# Nanobody mutations against a bacterial thioesterase

Target, a bacterial thioesterase: MQKIFFDLEIYSYQIDFIGHVNNAVYINWMEIGRTKLLEAVGMPTHEIFKQGFAPVLIQTSITYKSPLYLGERVQVESWLSELRNASATLQFRFYNPKKALAAEGVQKGLFVDTQTMRPKRLTPEERALFNSYLDQSV

Starting nanobody (both chains numbered sequentially): QVQLQESGGGLVQAGGSLRLSCAASGSISSYYLAGWYRQAPGKEREFVAAILGLDITNYADSVKGRFTISRDNAKNTVYLQMNSLKPEDTAVYYCAVLMTDGGPRTYWGQGTQVTVSS

This is the structural model for those sequences.
Amino acid sequence: MQKIFFDLEIYSYQIDFIGHVNNAVYINWMEIGRTKLLEAVGMPTHEIFKQGFAPVLIQTSITYKSPLYLGERVQVESWLSELRNASATLQFRFYNPKKALAAEGVQKGLFVDTQTMRPKRLTPEERALFNSYLDQSV
Amino acid sequence: QVQLQESGGGLVQAGGSLRLSCAASGSISSYYLAGWYRQAPGKEREFVAAILGLDITNYADSVKGRFTISRDNAKNTVYLQMNSLKPEDTAVYYCAVLMTDGGPRTYWGQGTQVTVSS
Repeated sequence: MQKIFFDLEIYSYQIDFIGHVNNAVYINWMEIGRTKLLEAVGMPTHEIFKQGFAPVLIQTSITYKSPLYLGERVQVESWLSELRNASATLQFRFYNPKKALAAEGVQKGLFVDTQTMRPKRLTPEERALFNSYLDQSV
Repeated sequence: QVQLQESGGGLVQAGGSLRLSCAASGSISSYYLAGWYRQAPGKEREFVAAILGLDITNYADSVKGRFTISRDNAKNTVYLQMNSLKPEDTAVYYCAVLMTDGGPRTYWGQGTQVTVSS
């Protein structure tokens, strides 16, 4: 099983008045991770939208474990924990510079057929592209 | 509950322009995906244009270069600018939006008539 790994810089506009990374910033970081996953499987959003379907985010859950601060770099890992006929569940882990887990995220996405505005079933070929990132141990 | 109301349809001469609006009202969250569809008499409804987020767009081949989909989030409104209209564009135009608040749900408008005379 492959994972998406990337690093993020923390900028001053992302810091709230308490001095921590604002809780909403993690949602933006997860969007970066989703974008990278879709690119890695050869299904960038703008390309698949031309093909007549769209990835739509339907659920986000975040657990905050410890704060992140200006001057730190964030290490992110992401993978799929579930792949259904038209939906997928993404996992995210955010690590501080000491490699300690600062936050966890979960997102559920749905593919929608833009011709009908109904869920789009992934073809066997499309499913195979995601399987490399799917954690099958659960 | 969300209601969609299309406006801006009417009678126009070939080569002319119309701008359709689709205003969302009711309990509204940001919609993720919106589109325009049309149905001519005796034909099935067909895709015209869609927009994902702010600026990722797709168009039916028959309207590319003539029609532009856009949105105004502050007004919860989706637009279709229709230029260089042809008699073949005559149809009832419907908007649709997909919202994810409380689970994914698609809402459809009632339609607005566009008639292009030769």

All structures and binding effects described here were computed rather than measured.

## Design 1: N58M/T106H

N58M/T106H was predicted to impair binding severely, and the starting nanobody remained the reference. Its Asn58 (CDR2) and Thr106 (CDR3) had hydrogen-bonded to the backbones of target Phe49 and Met117, respectively. The mutant could not be placed reliably. Methionine cannot replace asparagine's hydrogen bond and histidine is bulkier than threonine, so either mutation could have been responsible.

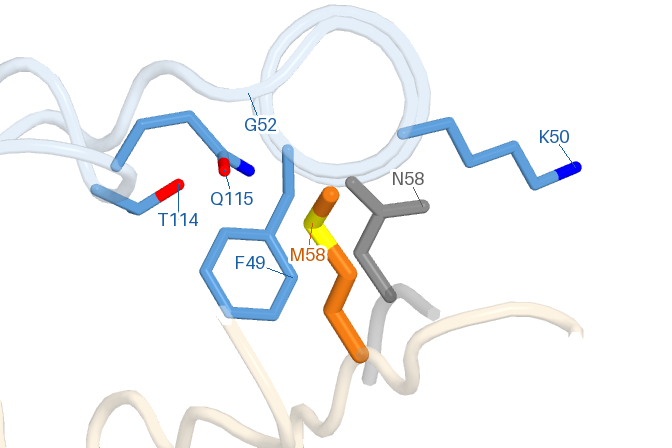
N58M near target Phe49, Lys50 and Gly52, with the old side chain gray, the new one orange and target residues blue. The close-ups each come from a single predicted structure, whose polar contacts are dashed; the discussion ignores those that don't recur across predictions.

## Design 2: L52F/I56L

L52F/I56L gave a predicted gain in binding and became the reference. In CDR2, Leu52 had rested against target Phe49 and Ala54; Phe52 kept these contacts and also reached Thr45, Pro55 and Val56. Binder Leu56, like the isoleucine before it, lay against target His46 and Phe49. The larger ring plausibly covered this mostly nonpolar patch better, although the mutations were not tested separately.

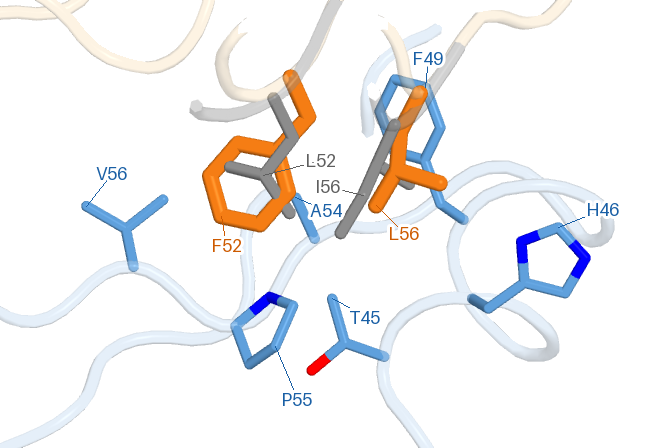
L52F/I56L with target Thr45, His46, Phe49, Ala54, Pro55 and Val56.

## Design 3: Y32D/D55G

With Y32D/D55G, the nanobody was more likely to bind, by the model, and both mutations were carried forward. Neither position 32 (CDR1) nor 55 (CDR2) touched the target consistently in the reference or the mutant, and binder Leu98 lost its contact with target Val56. The contacts did not explain the gain.

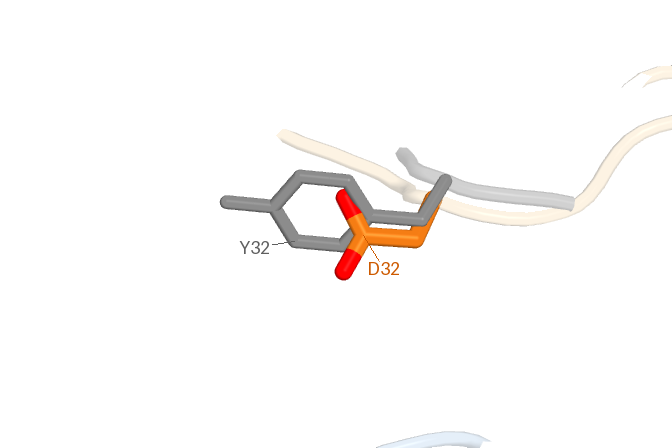
Y32D, with no target residue near enough to be drawn.

## Design 4: Y31D/T100V

Y31D/T100V left predicted binding about the same and was not kept. In CDR1, Tyr31 had made no consistent contact, and Asp31 only grazed target Val56. In CDR3, Val100 lay against target Ile58 as the similarly shaped threonine had, suggesting that the hydroxyl was dispensable here.

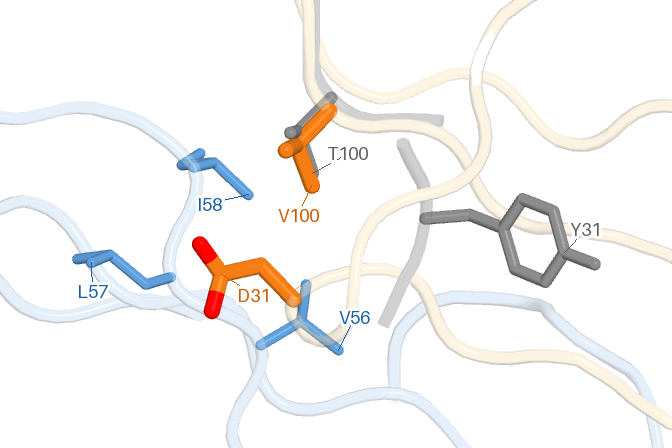
Y31D/T100V beside target Val56, Leu57 and Ile58.

## Design 5: V97H/L98I

The CDR3 pair V97H/L98I brought a predicted loss, so the reference stood. Position 97 only brushed target Met117 before and after. Ile98 kept leucine's contact with target Val112 and added Met117, while binder Thr106 stopped packing against that methionine. Disturbed packing there may have outweighed a new hydrogen bond from binder Tyr31 to target Glu31.

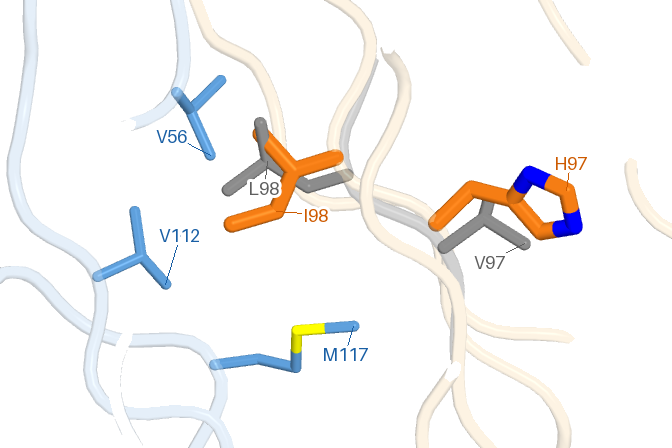
V97H/L98I with target Val56, Val112 and Met117.

## Design 6: S30N/D101S

S30N/D101S was predicted to impair binding and was dropped. Neither position 30 (CDR1) nor 101 (CDR3) engaged the target steadily in either form. Elsewhere, binder Leu33 lost target Val56 and binder Ala50 lost target Phe49. An indirect shift of the loops is possible, but the mutated sites offered no direct explanation.

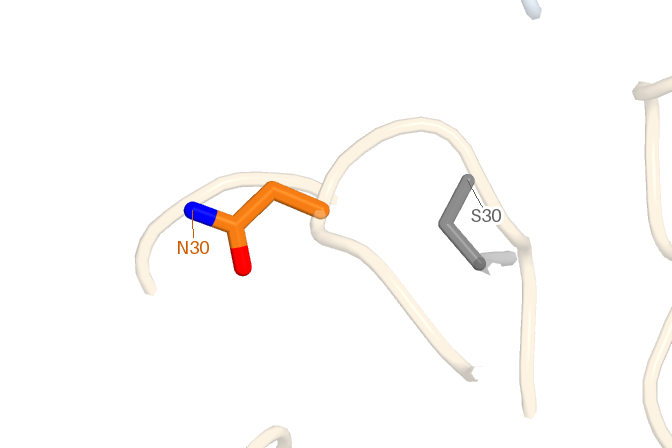
S30N, with the old binder overlaid on the new pose and no target residue close enough to show.

## Design 7: L33P/L98I

L33P/L98I made the nanobody far less likely to bind, by the model, and was discarded. No dependable bound structure emerged. In the reference, Leu33 (CDR1) sat among target Phe49, Ala54, Val56, Val112, Thr114 and Met117, while binder Leu98 touched Val112. Proline has less reach and constrains the backbone, which could have disrupted this central packing, though L98I may have contributed.

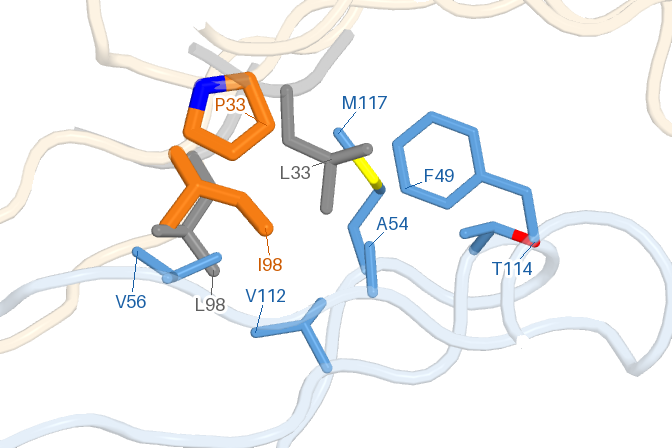
L33P/L98I with target Phe49, Ala54, Val56, Val112, Thr114 and Met117.

## Design 8: G55D/P104V

After G55D/P104V, predicted binding was essentially unchanged, and the reference was retained. Val104 (CDR3) met target Ile58 and Leu110 as proline had, consistent with their similar size and nonpolar character. Restoring binder Asp55 created no steady contact. This hinted that Gly55 mattered little in design 3, although P104V could have masked an effect.

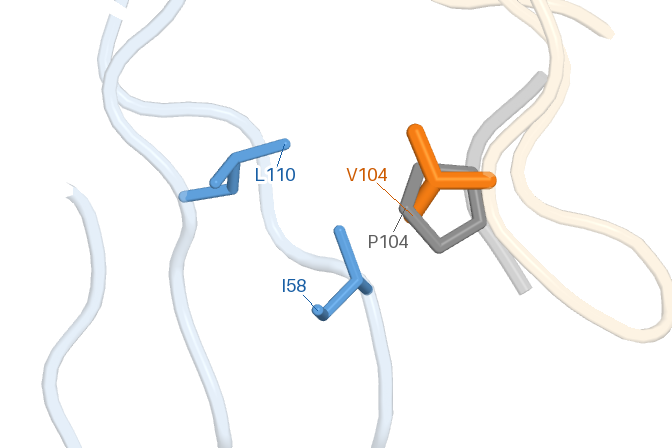
P104V next to target Ile58 and Leu110.

## Design 9: F52L/P104L

F52L/P104L produced a predicted loss and was not adopted. Returning to Leu52 preserved contact with target Phe49 and Ala54 but gave up Thr45, Pro55 and Val56. Binder Leu104 kept target Leu110 and traded Ile58 for Pro119. Target Val56 now touched binder Leu98 instead of Leu33. The result fitted a preference for the broader ring at 52, without excluding a cost at 104.

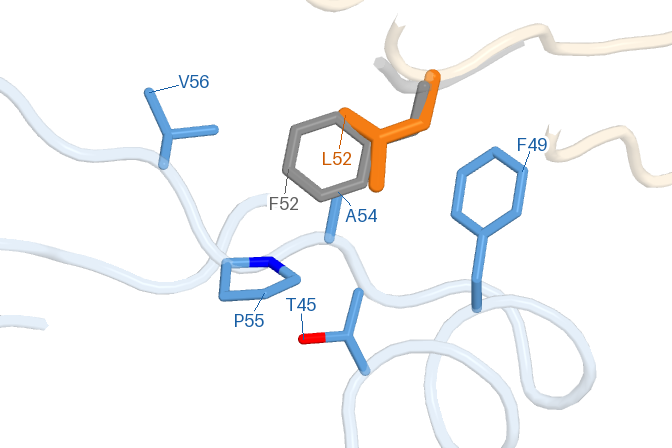
F52L with target Thr45, Phe49, Ala54, Pro55 and Val56.

## Design 10: L98Y/T106V

With L98Y/T106V, the nanobody was about as likely to bind, by the model, and the reference stayed. Tyr98 reached beyond target Val112 to Leu110 and Met117. Binder Val106 still touched Met117 but lacked the hydroxyl to bond with its backbone, and binder Thr100 lost target Ile58. The added packing may have offset these losses.

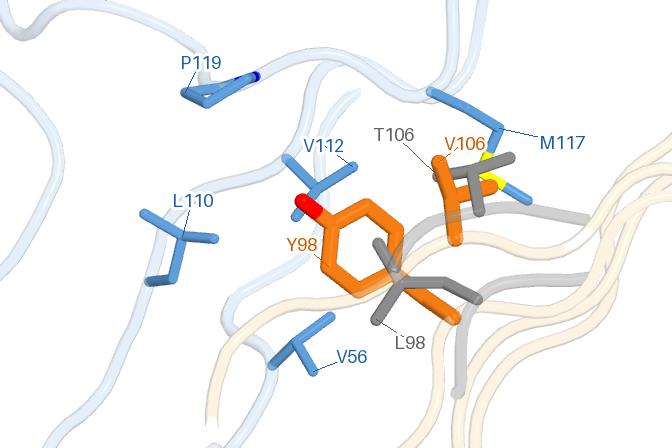
L98Y/T106V near target Leu110, Val112 and Met117.

## Design 11: F52N/T100I

F52N/T100I led to a large predicted loss and was set aside. Of the target residues that Phe52 had covered, Asn52 retained only Phe49. Binder Ala50 lost its packing against Phe49, Asn58 lost its hydrogen bond to it, and framework Trp108 lost target Met117. Binder Ile100 reached target Val56 as well as Ile58. A small polar side chain at 52 probably suited the nonpolar patch poorly, though its effect was not isolated.

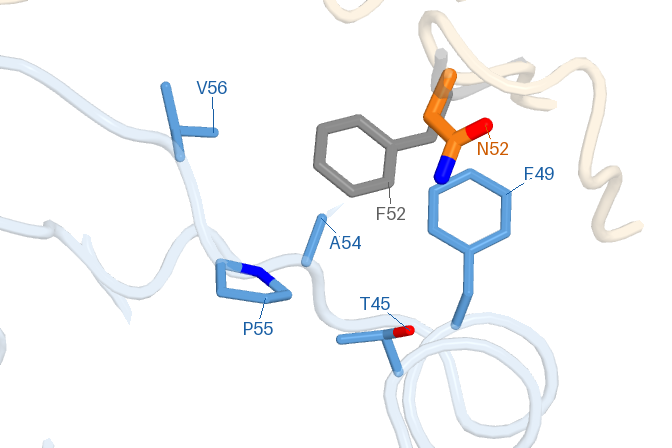
F52N facing target Thr45, Phe49, Ala54, Pro55 and Val56.

## Design 12: T100V/P104V

T100V/P104V was predicted to impair binding sharply, leaving the reference in place. Val100 still touched target Ile58, but Val104 lost it and kept only Leu110. Binder Leu33, Ala50 and Phe52 also lost target Val56, Phe49 and Thr45, respectively. Each mutation had appeared in a neutral pair (designs 4 and 8), so the two valines together may have reshaped CDR3 and shifted the nanobody.

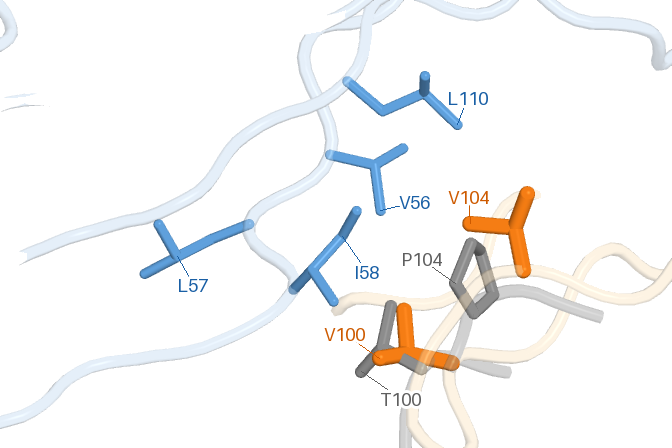
T100V/P104V with target Val56, Leu57, Ile58 and Leu110.

## Design 13: L56V/N58K

L56V/N58K left the nanobody much less likely to bind, by the model, and was not kept. Binder Leu56 had touched target Thr45, His46 and Phe49; the shorter valine reached only Phe49. Binder Lys58 added contacts with target Lys50 and Gly52 and hydrogen-bonded to the backbone of Lys50 instead of Phe49. Binder Ala50 lost target Phe49, while binder Leu98 regained target Val56. The new contacts apparently could not replace the original fit around Phe49.

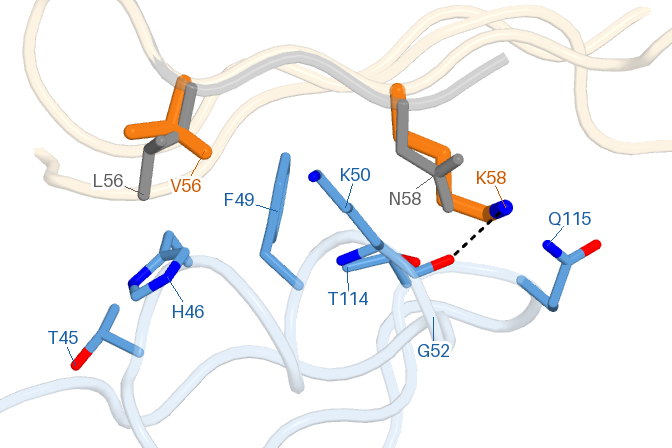
L56V/N58K near target Thr45, His46, Phe49, Lys50 and Gly52.

## Design 14: A50S/L98F

A50S/L98F made no appreciable difference to predicted binding, and the reference held. Ser50 (CDR2) preserved alanine's contact with target Phe49, and binder Phe98 touched target Val56 and Leu110 in addition to Val112. As in design 10, an aromatic ring fitted at 98 without a net benefit for the pair.

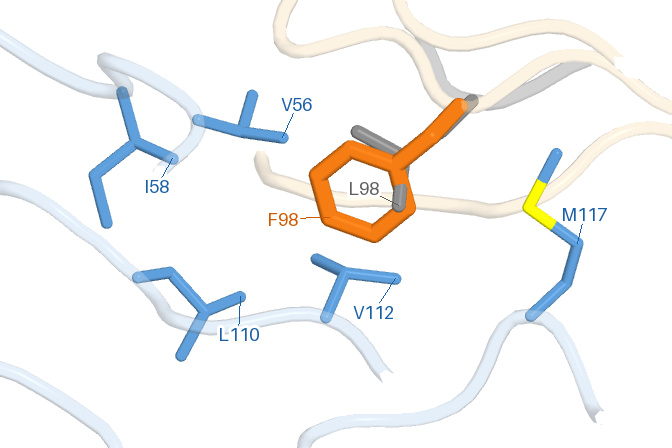
L98F with target Val56, Ile58, Leu110, Val112 and Met117.

## Design 15: L33Y/F52L

For L33Y/F52L, the predicted loss was large, and neither mutation was retained. The mutant's position on the target was too uncertain to assign contacts. Leu33 and Phe52 had both touched target Phe49, Ala54 and Val56. Other designs with Leu52 had formed a modelled complex, so crowding by the bulkier Tyr33 was a plausible cause, perhaps compounded by losing the ring at 52.

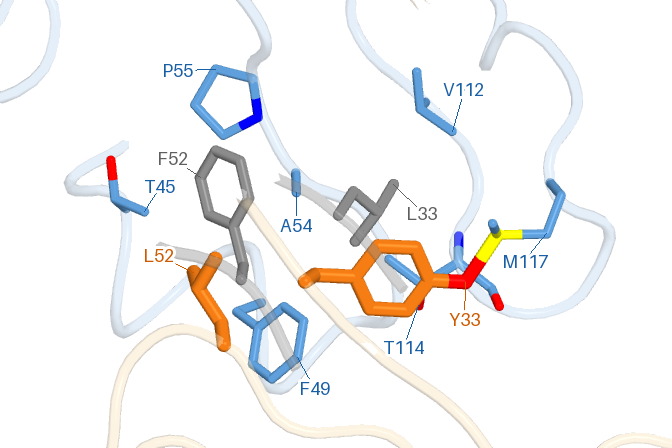
L33Y/F52L near target Phe49, Ala54, Val112, Thr114 and Met117.

## Final design

Design 3 was the best overall. It carried Y32D/L52F/D55G/I56L, had a confidently modelled interface and was predicted to bind better than the starting nanobody.

Final sequence: QVQLQESGGGLVQAGGSLRLSCAASGSISSYDLAGWYRQAPGKEREFVAAIFGLGLTNYADSVKGRFTISRDNAKNTVYLQMNSLKPEDTAVYYCAVLMTDGGPRTYWGQGTQVTVSS

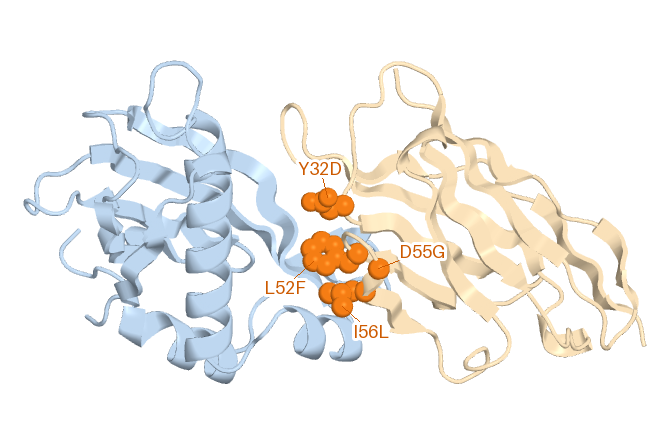
The final complex, with the target pale blue, the binder pale orange and side chains that differ from the start as orange spheres.

## What this target wants from a binder

The predictions favored hydrophobic coverage of the target's helical Phe49 and the neighboring strands. On the binder, that meant leucine at the central position 33, phenylalanine at 52 reaching from target Thr45 to Val56, and leucine at 56 against the helix. Binder Asn58 and Thr106 added hydrogen bonds to the target backbone, although the latter was dispensable alongside L98Y. Framework Tyr37, Phe47 and Trp108 together contacted target Thr114, Gln115 and Met117, but were never varied.

In CDR3, the predictions allowed leucine or an aromatic residue at 98 and supported keeping Thr100 and Pro104 against target Ile58. Designs carrying proline or tyrosine at 33, asparagine or a return to leucine at 52, valine at 56, methionine or lysine at 58, isoleucine at 98, or valine at both 100 and 104 were predicted to bind less well. These are best avoided, with the caution that every mutation was judged as part of a pair.